Side-chain replacements in a minibinder against an anti-sigma factor antagonist

The target was an anti-sigma factor antagonist from an unclassified Rhodococcus.

Target sequence: MSKTASTEPMLQVGIEHRTDGIAVLSVCGEIDITTAPVLVPYLRKVTIDNGDLVLDLTRVPFLGCTGMALFDSAASRVRRRNATLTTAAQPQVRHILHRTGLDTTLGCCDTVDDALAAARRIPN

Starting binder: NEIKKILDELKKILPDMDEEDKAEVTEEYFKKLYKKLIASGSSSKFSENDFSALAFLFLKSYFFN

Structure prediction before any mutation:
Amino acid sequence: MSKTASTEPMLQVGIEHRTDGIAVLSVCGEIDITTAPVLVPYLRKVTIDNGDLVLDLTRVPFLGCTGMALFDSAASRVRRRNATLTTAAQPQVRHILHRTGLDTTLGCCDTVDDALAAARRIPN
Amino acid sequence: NEIKKILDELKKILPDMDEEDKAEVTEEYFKKLYKKLIASGSSSKFSENDFSALAFLFLKSYFFN
């Protein structure tokens, strides 16, 4: 692991609860085995809520297997609550999501605005 | 050859792990494979993201449902 990277930017995670009922979970930084645990409490919080979820991964340059597994599990929880999950990501991450089939699972879009629009298209 | 040995080791240990641990261990093994490719001086166009995708597909192809 990148132990000498103690000065490396930490994974930054934030949640915005929008007035339209959509929650936006924003992530900045690399998601790998060492940083993925930071996501767990945030993902738990937003997937317990009843609203739709947008994952903003547009500032994530690398998405590791552990992160993909966490998001796959989160999508299952959101789907079980009959809510919508959409995702925005950088081109290289969208390419990987496509190769793994997660682009469909996560409702992958080019931009956060597109992900928000897609989440509103399926109202309940 | 060496890649097969690493993957065979991974296949032997994965069934006994919790789901959370499976993804972590799989990622570590695929990072090992990536490092071997880099160390061999390969000029391949493989990126670290490509290996993360391979790791996830490997995990799902041997998922335990």

All structures and effects on binding described here were computed, not measured.

The first variant changed binder Glu48, which lay against target Phe62, to Arg. Given this replacement, the binder was predicted to bind better, and it became the working design. Arg48 kept the Phe62 contact and formed a salt bridge with target Glu30. Removing a negative charge near that acid may have mattered more than the bridge itself.

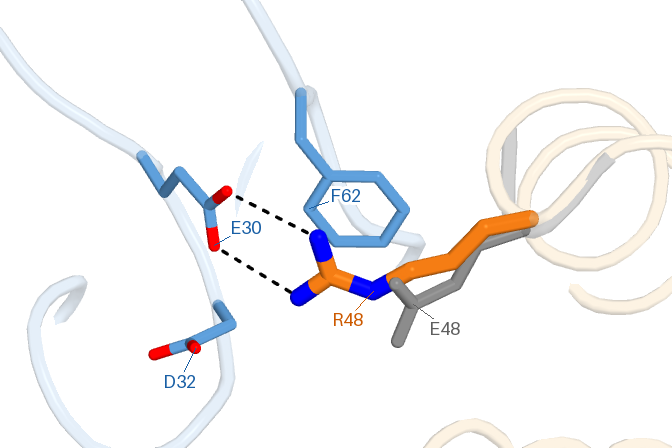
Glu48 to Arg, with the old side chain gray, the new one orange, and target Glu30, Asp32 and Phe62 blue. Only one of the repeated predictions is pictured each time, with dashes for its possible hydrogen bonds; a bond that most other predictions lack is treated as absent in the text.

Next, Ala53 in the binder's third helix, touching target Ile96, became Ile. This lowered predicted affinity, so Ala stayed. No reliable pose emerged, but the bulkier side chain may have fitted poorly among the neighbours it then had.

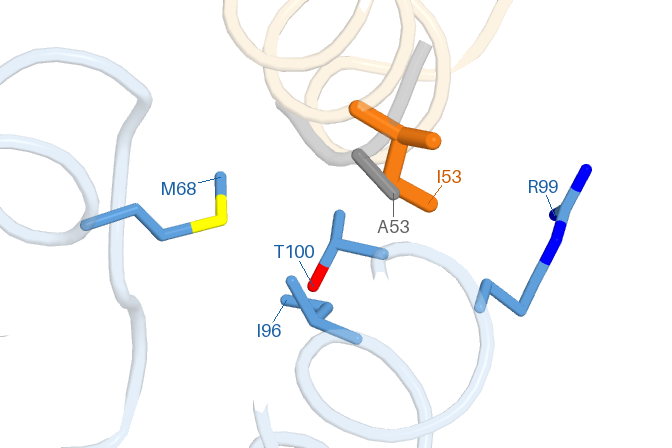
Ala53 to Ile, beside target Met68, Ile96, Arg99 and Thr100.

Binder Arg48 to Met came paired with Leu59 to Arg. Arg48 had contacted target Glu30 and Phe62, while Leu59 grazed target Cys65. The pair greatly weakened modelled binding and was dropped. The complex was too uncertain to interpret, and this variant alone could not separate the replacements.

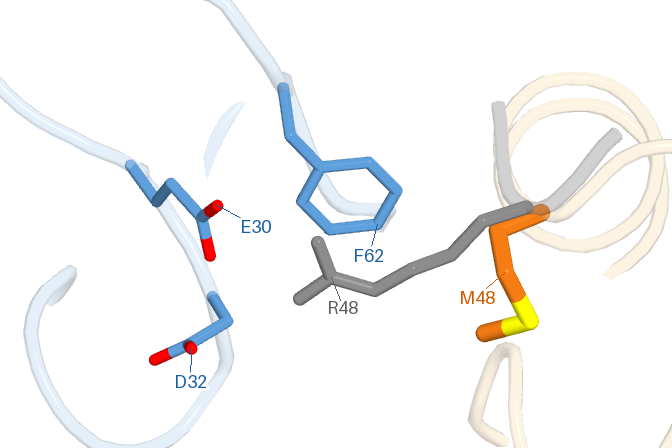
Arg48 to Met, near target Glu30, Asp32 and Phe62.

The binder then received Glu28 to Phe, Ser43 to Ala, Ser52 to Ala and Ala53 to Ile. Glu28 had touched target Ile33, Ala53 target Ile96, and Ser43 nothing consistently. Ser52 had met target Phe62 and Gly64 and hydrogen-bonded to the Leu63 backbone. With these replacements, the binder was expected to grip better, and all were kept.

Ile53 spanned target Ile96, Arg99 and Thr100, Ala52 retained only Phe62, and Phe28 brushed Ile33. Binder Arg48 gained a bridge to target Asp32 and binder Leu59 settled against Cys65, while binder Asn49 lost its hydrogen bonds to the target backbone and its Phe62 contact. Since Ile53 alone had hurt, its value apparently depended on context, perhaps on the smaller neighbour at 52.

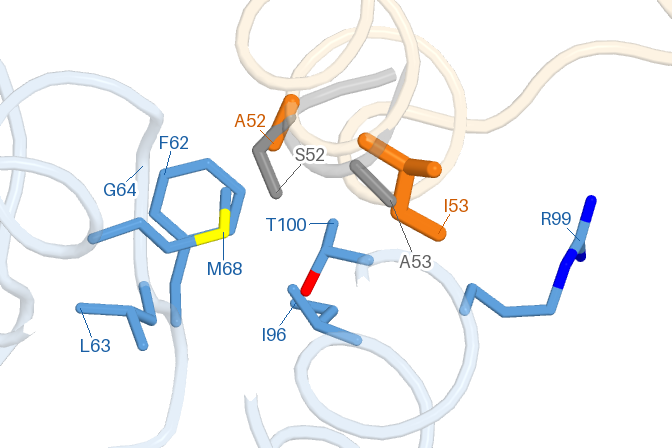
Ser52 to Ala and Ala53 to Ile, with target residues including Phe62, Leu63, Ile96 and Thr100.

Binder Asn1, with no lasting target contact, became Ser, and Glu24, against target Ile33, became Gln. Predicted binding surpassed that of the working design, and both were adopted. Gln24 still touched Ile33, so the contacts offered no explanation, though shedding a charge beside a hydrophobic residue could have helped.

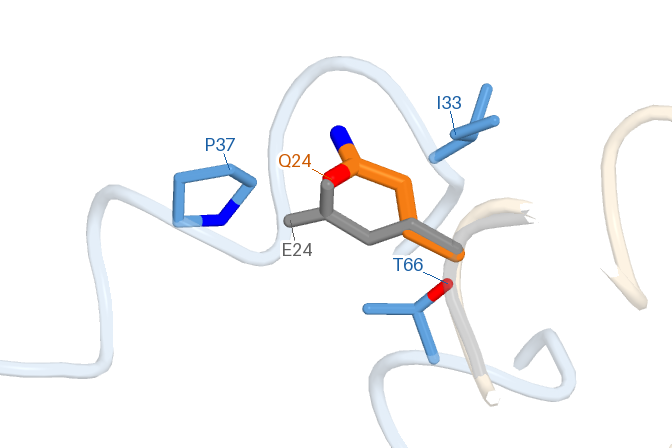
Glu24 to Gln, near target Ile33, Pro37 and Thr66.

Leu7 to Ile, Lys35 to Glu and Asn49 to Ala followed. Of these binder positions, only 49 steadily touched the target, at Ile96. Given all three, the binder was predicted to bind better, and they were carried forward. Ala49 preserved the contact, possibly without the cost of partly burying a polar amide, but its contribution was not isolated.

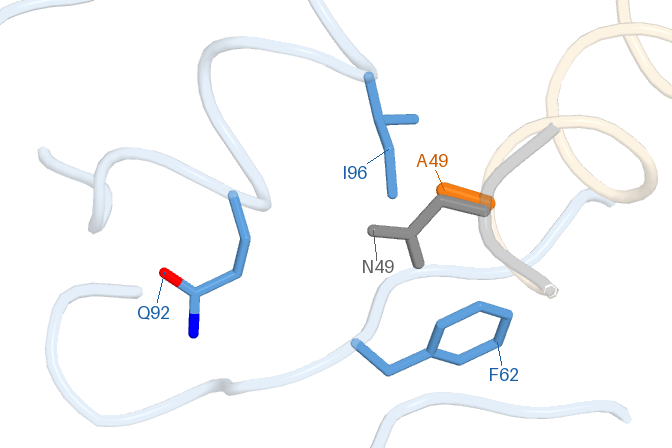
Asn49 to Ala, near target Phe62, Gln92 and Ile96.

Another variant combined binder Phe28 to Leu, Arg48 to Lys, Ala52 to Leu and Lys60 to Tyr. Phe28 had touched target Ile33, and Arg48 and Ala52 target Phe62. Salt bridges had joined Arg48 to target Glu30 and Asp32, and Lys60 to target Asp72. The effect was a steep fall in computed affinity, and the set was discarded. Without a dependable pose, crowding at 52 and loss of the Lys60 charge were only candidate causes.

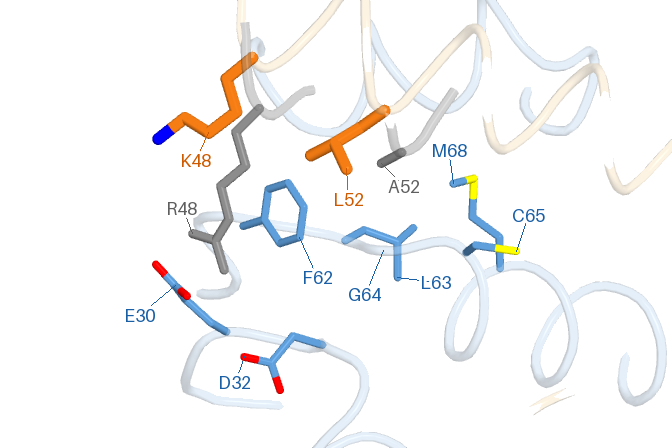
Arg48 to Lys and Ala52 to Leu, overlaid on the earlier pose near target Glu30, Asp32, Phe62 and Gly64.

Binder Phe28 to Ala, Arg48 to Phe and Ala49 to Asn altered the partners of target Ile33, the Glu30, Asp32 and Phe62 patch, and Ile96, respectively. Together they sharply weakened predicted binding and were not kept. The binder could not be placed with confidence. Disturbing several contacts at once may have been too costly.

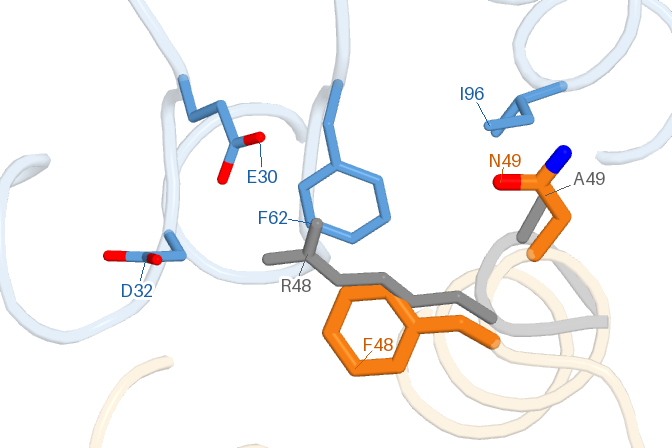
Arg48 to Phe and Ala49 to Asn, with target Glu30, Asp32, Phe62 and Ile96.

Binder Ala23 to Met accompanied Phe56 to Gln. Ala23 had skimmed target Cys65, Thr66 and Ala69, whereas Phe56 nestled among target Cys65, Met68, Ala69, Asp72, Thr100 and Leu102. With this pair, the modelled grip was far worse, and the working design stood. No trustworthy pose resulted. A polar amide probably suited that largely hydrophobic pocket poorly, although Met23 might also have crowded the interface.

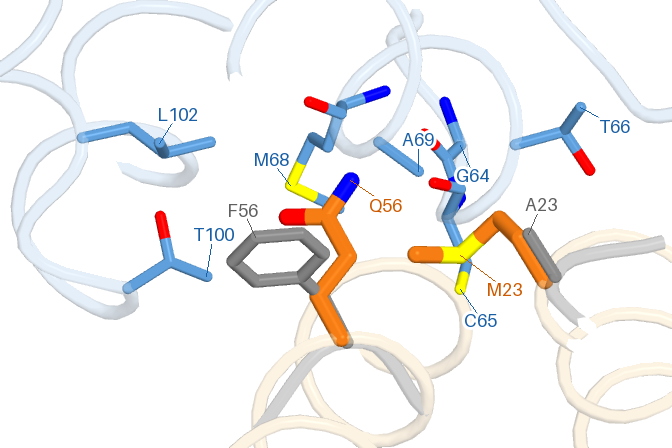
Phe56 to Gln and Ala23 to Met, overlaid on the earlier pose near target Cys65, Thr66, Met68 and Leu102.

Next came binder Asp21 to Glu, Val25 to Thr, Arg48 to Lys and Phe51 to Ala. Only Arg48 had steady target partners, namely Glu30, Asp32 and Phe62. Predicted binding resembled that of the working design, which was retained. Lys48 held Glu30 and Phe62 but not Asp32, and binder Gln24 lost touch with target Thr66, suggesting that neither lost contact was essential.

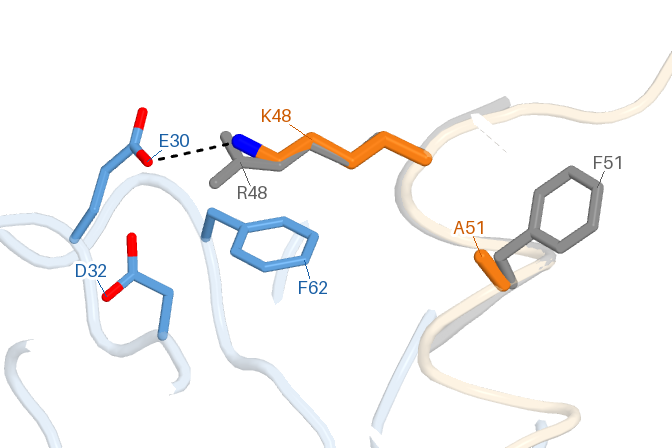
Arg48 to Lys and Phe51 to Ala, with target Glu30, Asp32 and Phe62.

Glu20, in the binder's second helix and without a regular target partner, became Leu. Given this replacement, the binder was expected to bind better, and it became the working design. Leu20 lightly touched target Val40, Thr66 and Leu70. This mostly nonpolar patch plausibly preferred a hydrocarbon neighbour to a charged one.

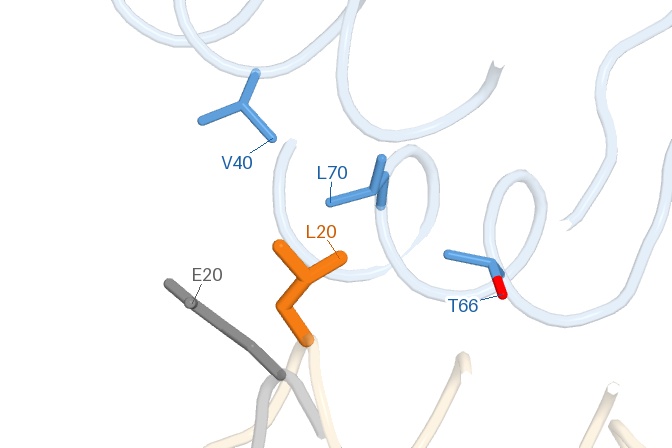
Glu20 to Leu, near target Val40, Thr66 and Leu70.

Binder Leu59, resting on target Cys65, was then changed to Arg alone. This cut predicted affinity severely, so Leu stayed. No credible pose was found, but burying a charge against Cys65 would probably be costly. The result suggested that Arg59 could also account for the earlier loss alongside Met48.

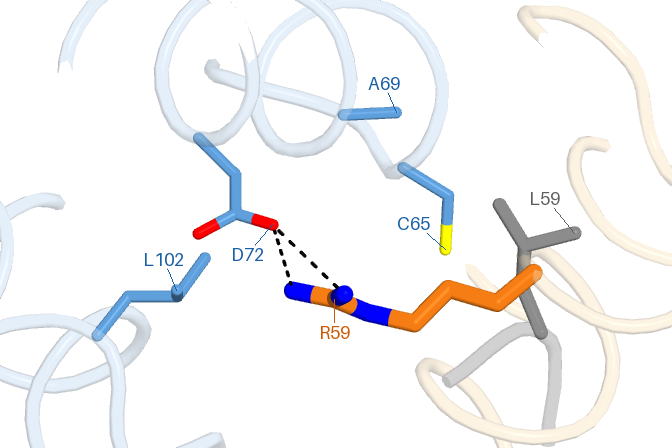
Leu59 to Arg, near target Cys65, Ala69, Asp72 and Leu102.

Binder Gln24 to Ile was paired with Ala55 to Val. Gln24 had touched target Ile33 and Thr66 and hydrogen-bonded to the Ile33 backbone, while Ala55 sat against target Cys65. The pair greatly weakened computed binding and was set aside. Ile24 kept only its packing with Ile33, and Val55 still met Cys65. Binder Glu27 lost its contact with target Gly64 and its hydrogen bond to the Cys65 backbone, and binder Asp50 lost its bridge to target Arg99. Either branched side chain might have disturbed a close fit.

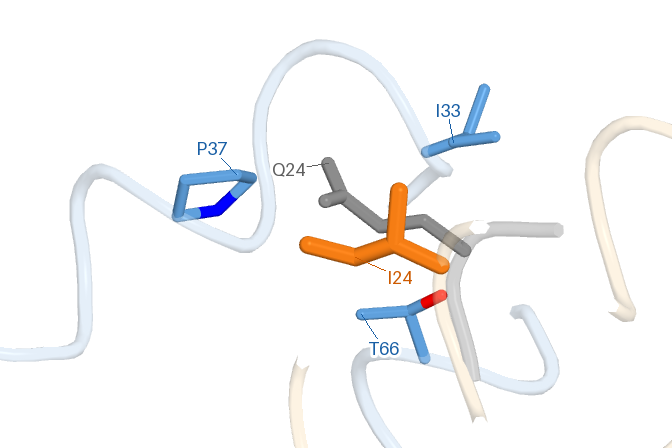
Gln24 to Ile, beside target Ile33, Pro37 and Thr66.

Met17 to Lys, Val25 to Thr, Phe58 to Val and Phe64 to Leu all involved binder residues lacking persistent target contacts. With them, the binder was predicted to grip better, and all joined the working design. The new residues made no stable contacts either, leaving the gain unexplained.

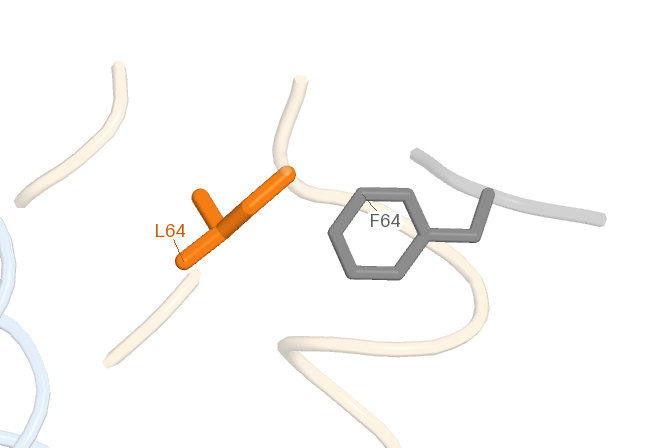
Binder Phe64 to Leu, with the old binder overlaid on the new pose and no target residue close enough to draw.

The binder next took Asp50 to Val, Ala52 to Trp, Ala55 to Thr and Lys60 to Leu. Asp50 and Lys60 had bridged to target Arg99 and Asp72, and the alanines had touched target Phe62 and Cys65. Predicted binding trailed far behind that of the working design, and nothing was kept. The pose was unresolved, leaving lost charge pairs and added bulk as plausible causes.

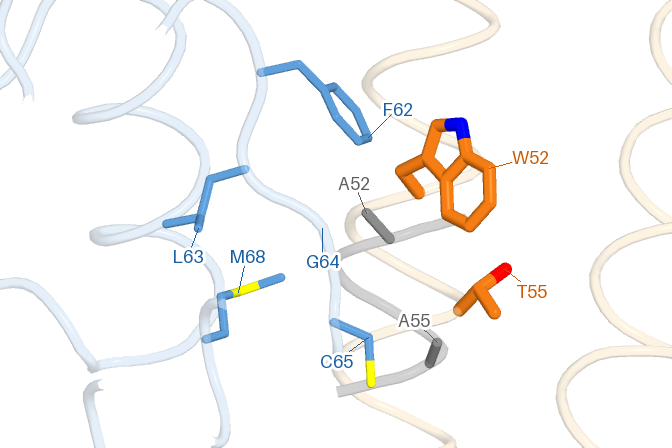
Ala52 to Trp and Ala55 to Thr, overlaid on the earlier pose near target Phe62, Gly64 and Cys65.

Binder Asp21 to Glu, Arg48 to Lys, Ile53 to Ala and Phe56 to Tyr came together. Asp21 had no steady partner, Arg48 met target Glu30 and Phe62, Ile53 covered target Ile96, Arg99 and Thr100, and Phe56 filled its pocket. Given these replacements, the binder was expected to bind about the same, and the working design stayed. Lys48 kept its partners, Ala53 made only glancing contacts, and Tyr56 occupied the pocket while hydrogen-bonding to target Asp72. Binder Leu20 and Ala52 gained target Pro37 and Gly64, respectively, so gains may have offset losses.

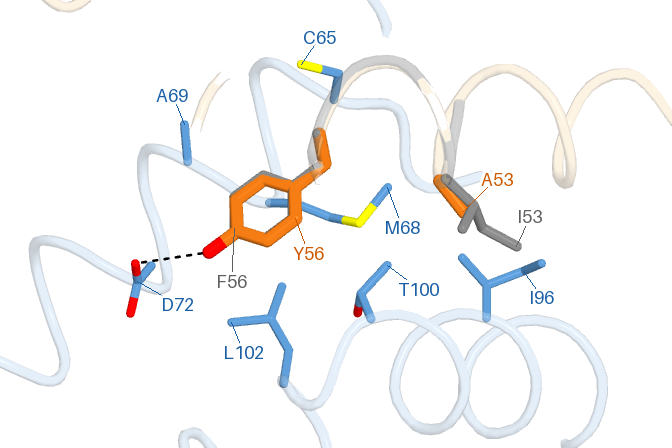
Phe56 to Tyr and Ile53 to Ala, with target residues including Met68, Asp72, Ile96 and Thr100.

Binder Arg48, still contacting target Glu30 and Phe62, became Val. This left predicted affinity essentially unchanged, and Arg was retained. Val48 lost the salt bridge but kept Phe62, while binder Ala52 gained target Gly64. The original benefit at 48 therefore probably came largely from removing Glu.

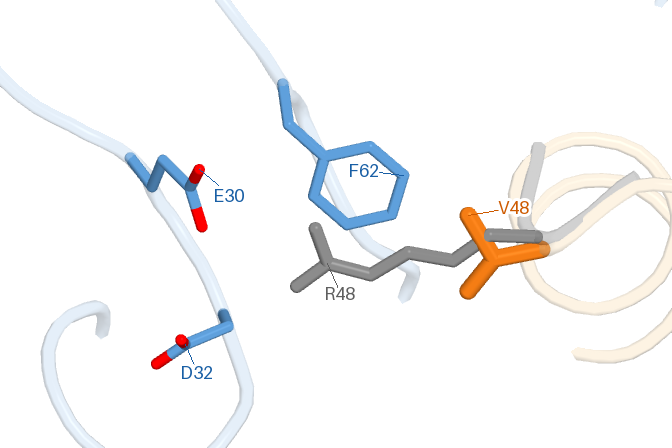
Arg48 to Val, near target Glu30, Asp32 and Phe62.

The best design overall was the working design that had gained Lys17, Thr25, Val58 and Leu64. It had a confidently modelled interface and was predicted to bind far better than the starting binder.

Final binder: SEIKKIIDELKKILPDKDELDKAQTTEFYFKKLYEKLIASGSASKFSRADFAILAFLVLKSYFLN

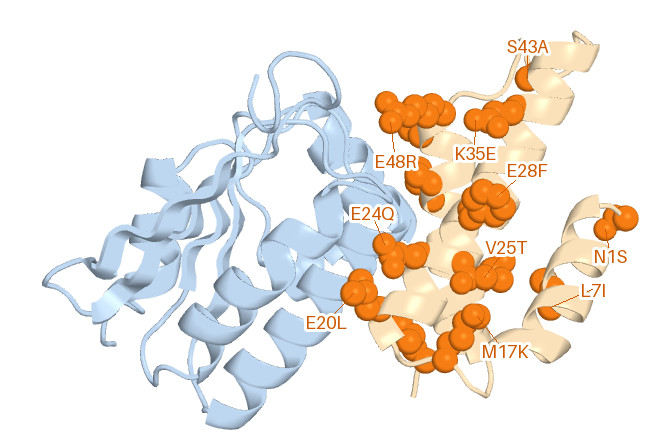
The final complex, with the target pale blue, the binder pale orange, and side chains differing from the start as orange spheres.

The predictions favored a hydrophobic core on the binder's third helix: an aromatic ring at 56 in the pocket around target Met68 and Leu102, Leu59 against target Cys65, and Leu57 against target Thr100. Small alanines suited binder positions 49, 52 and 55, while Ile53 was favored only in company with other replacements.

Around that core, they favored binder Gln24 and Glu27 hydrogen-bonding to the target backbone at Ile33 and at Cys65 and Thr66, respectively, and binder Asp50 and Lys60 pairing with target Arg99 and Asp72, although none of these was tested alone. Binder position 20 preferred Leu to Glu, and 48 accepted Arg, Lys or Val against target Phe62. The predictions argued against an acid at 48 or Arg at 59 and, less certainly because the replacements came in groups, against a polar amide at 56, bulk at 52 or 55, and removal of the polar partners at 24, 50 and 60.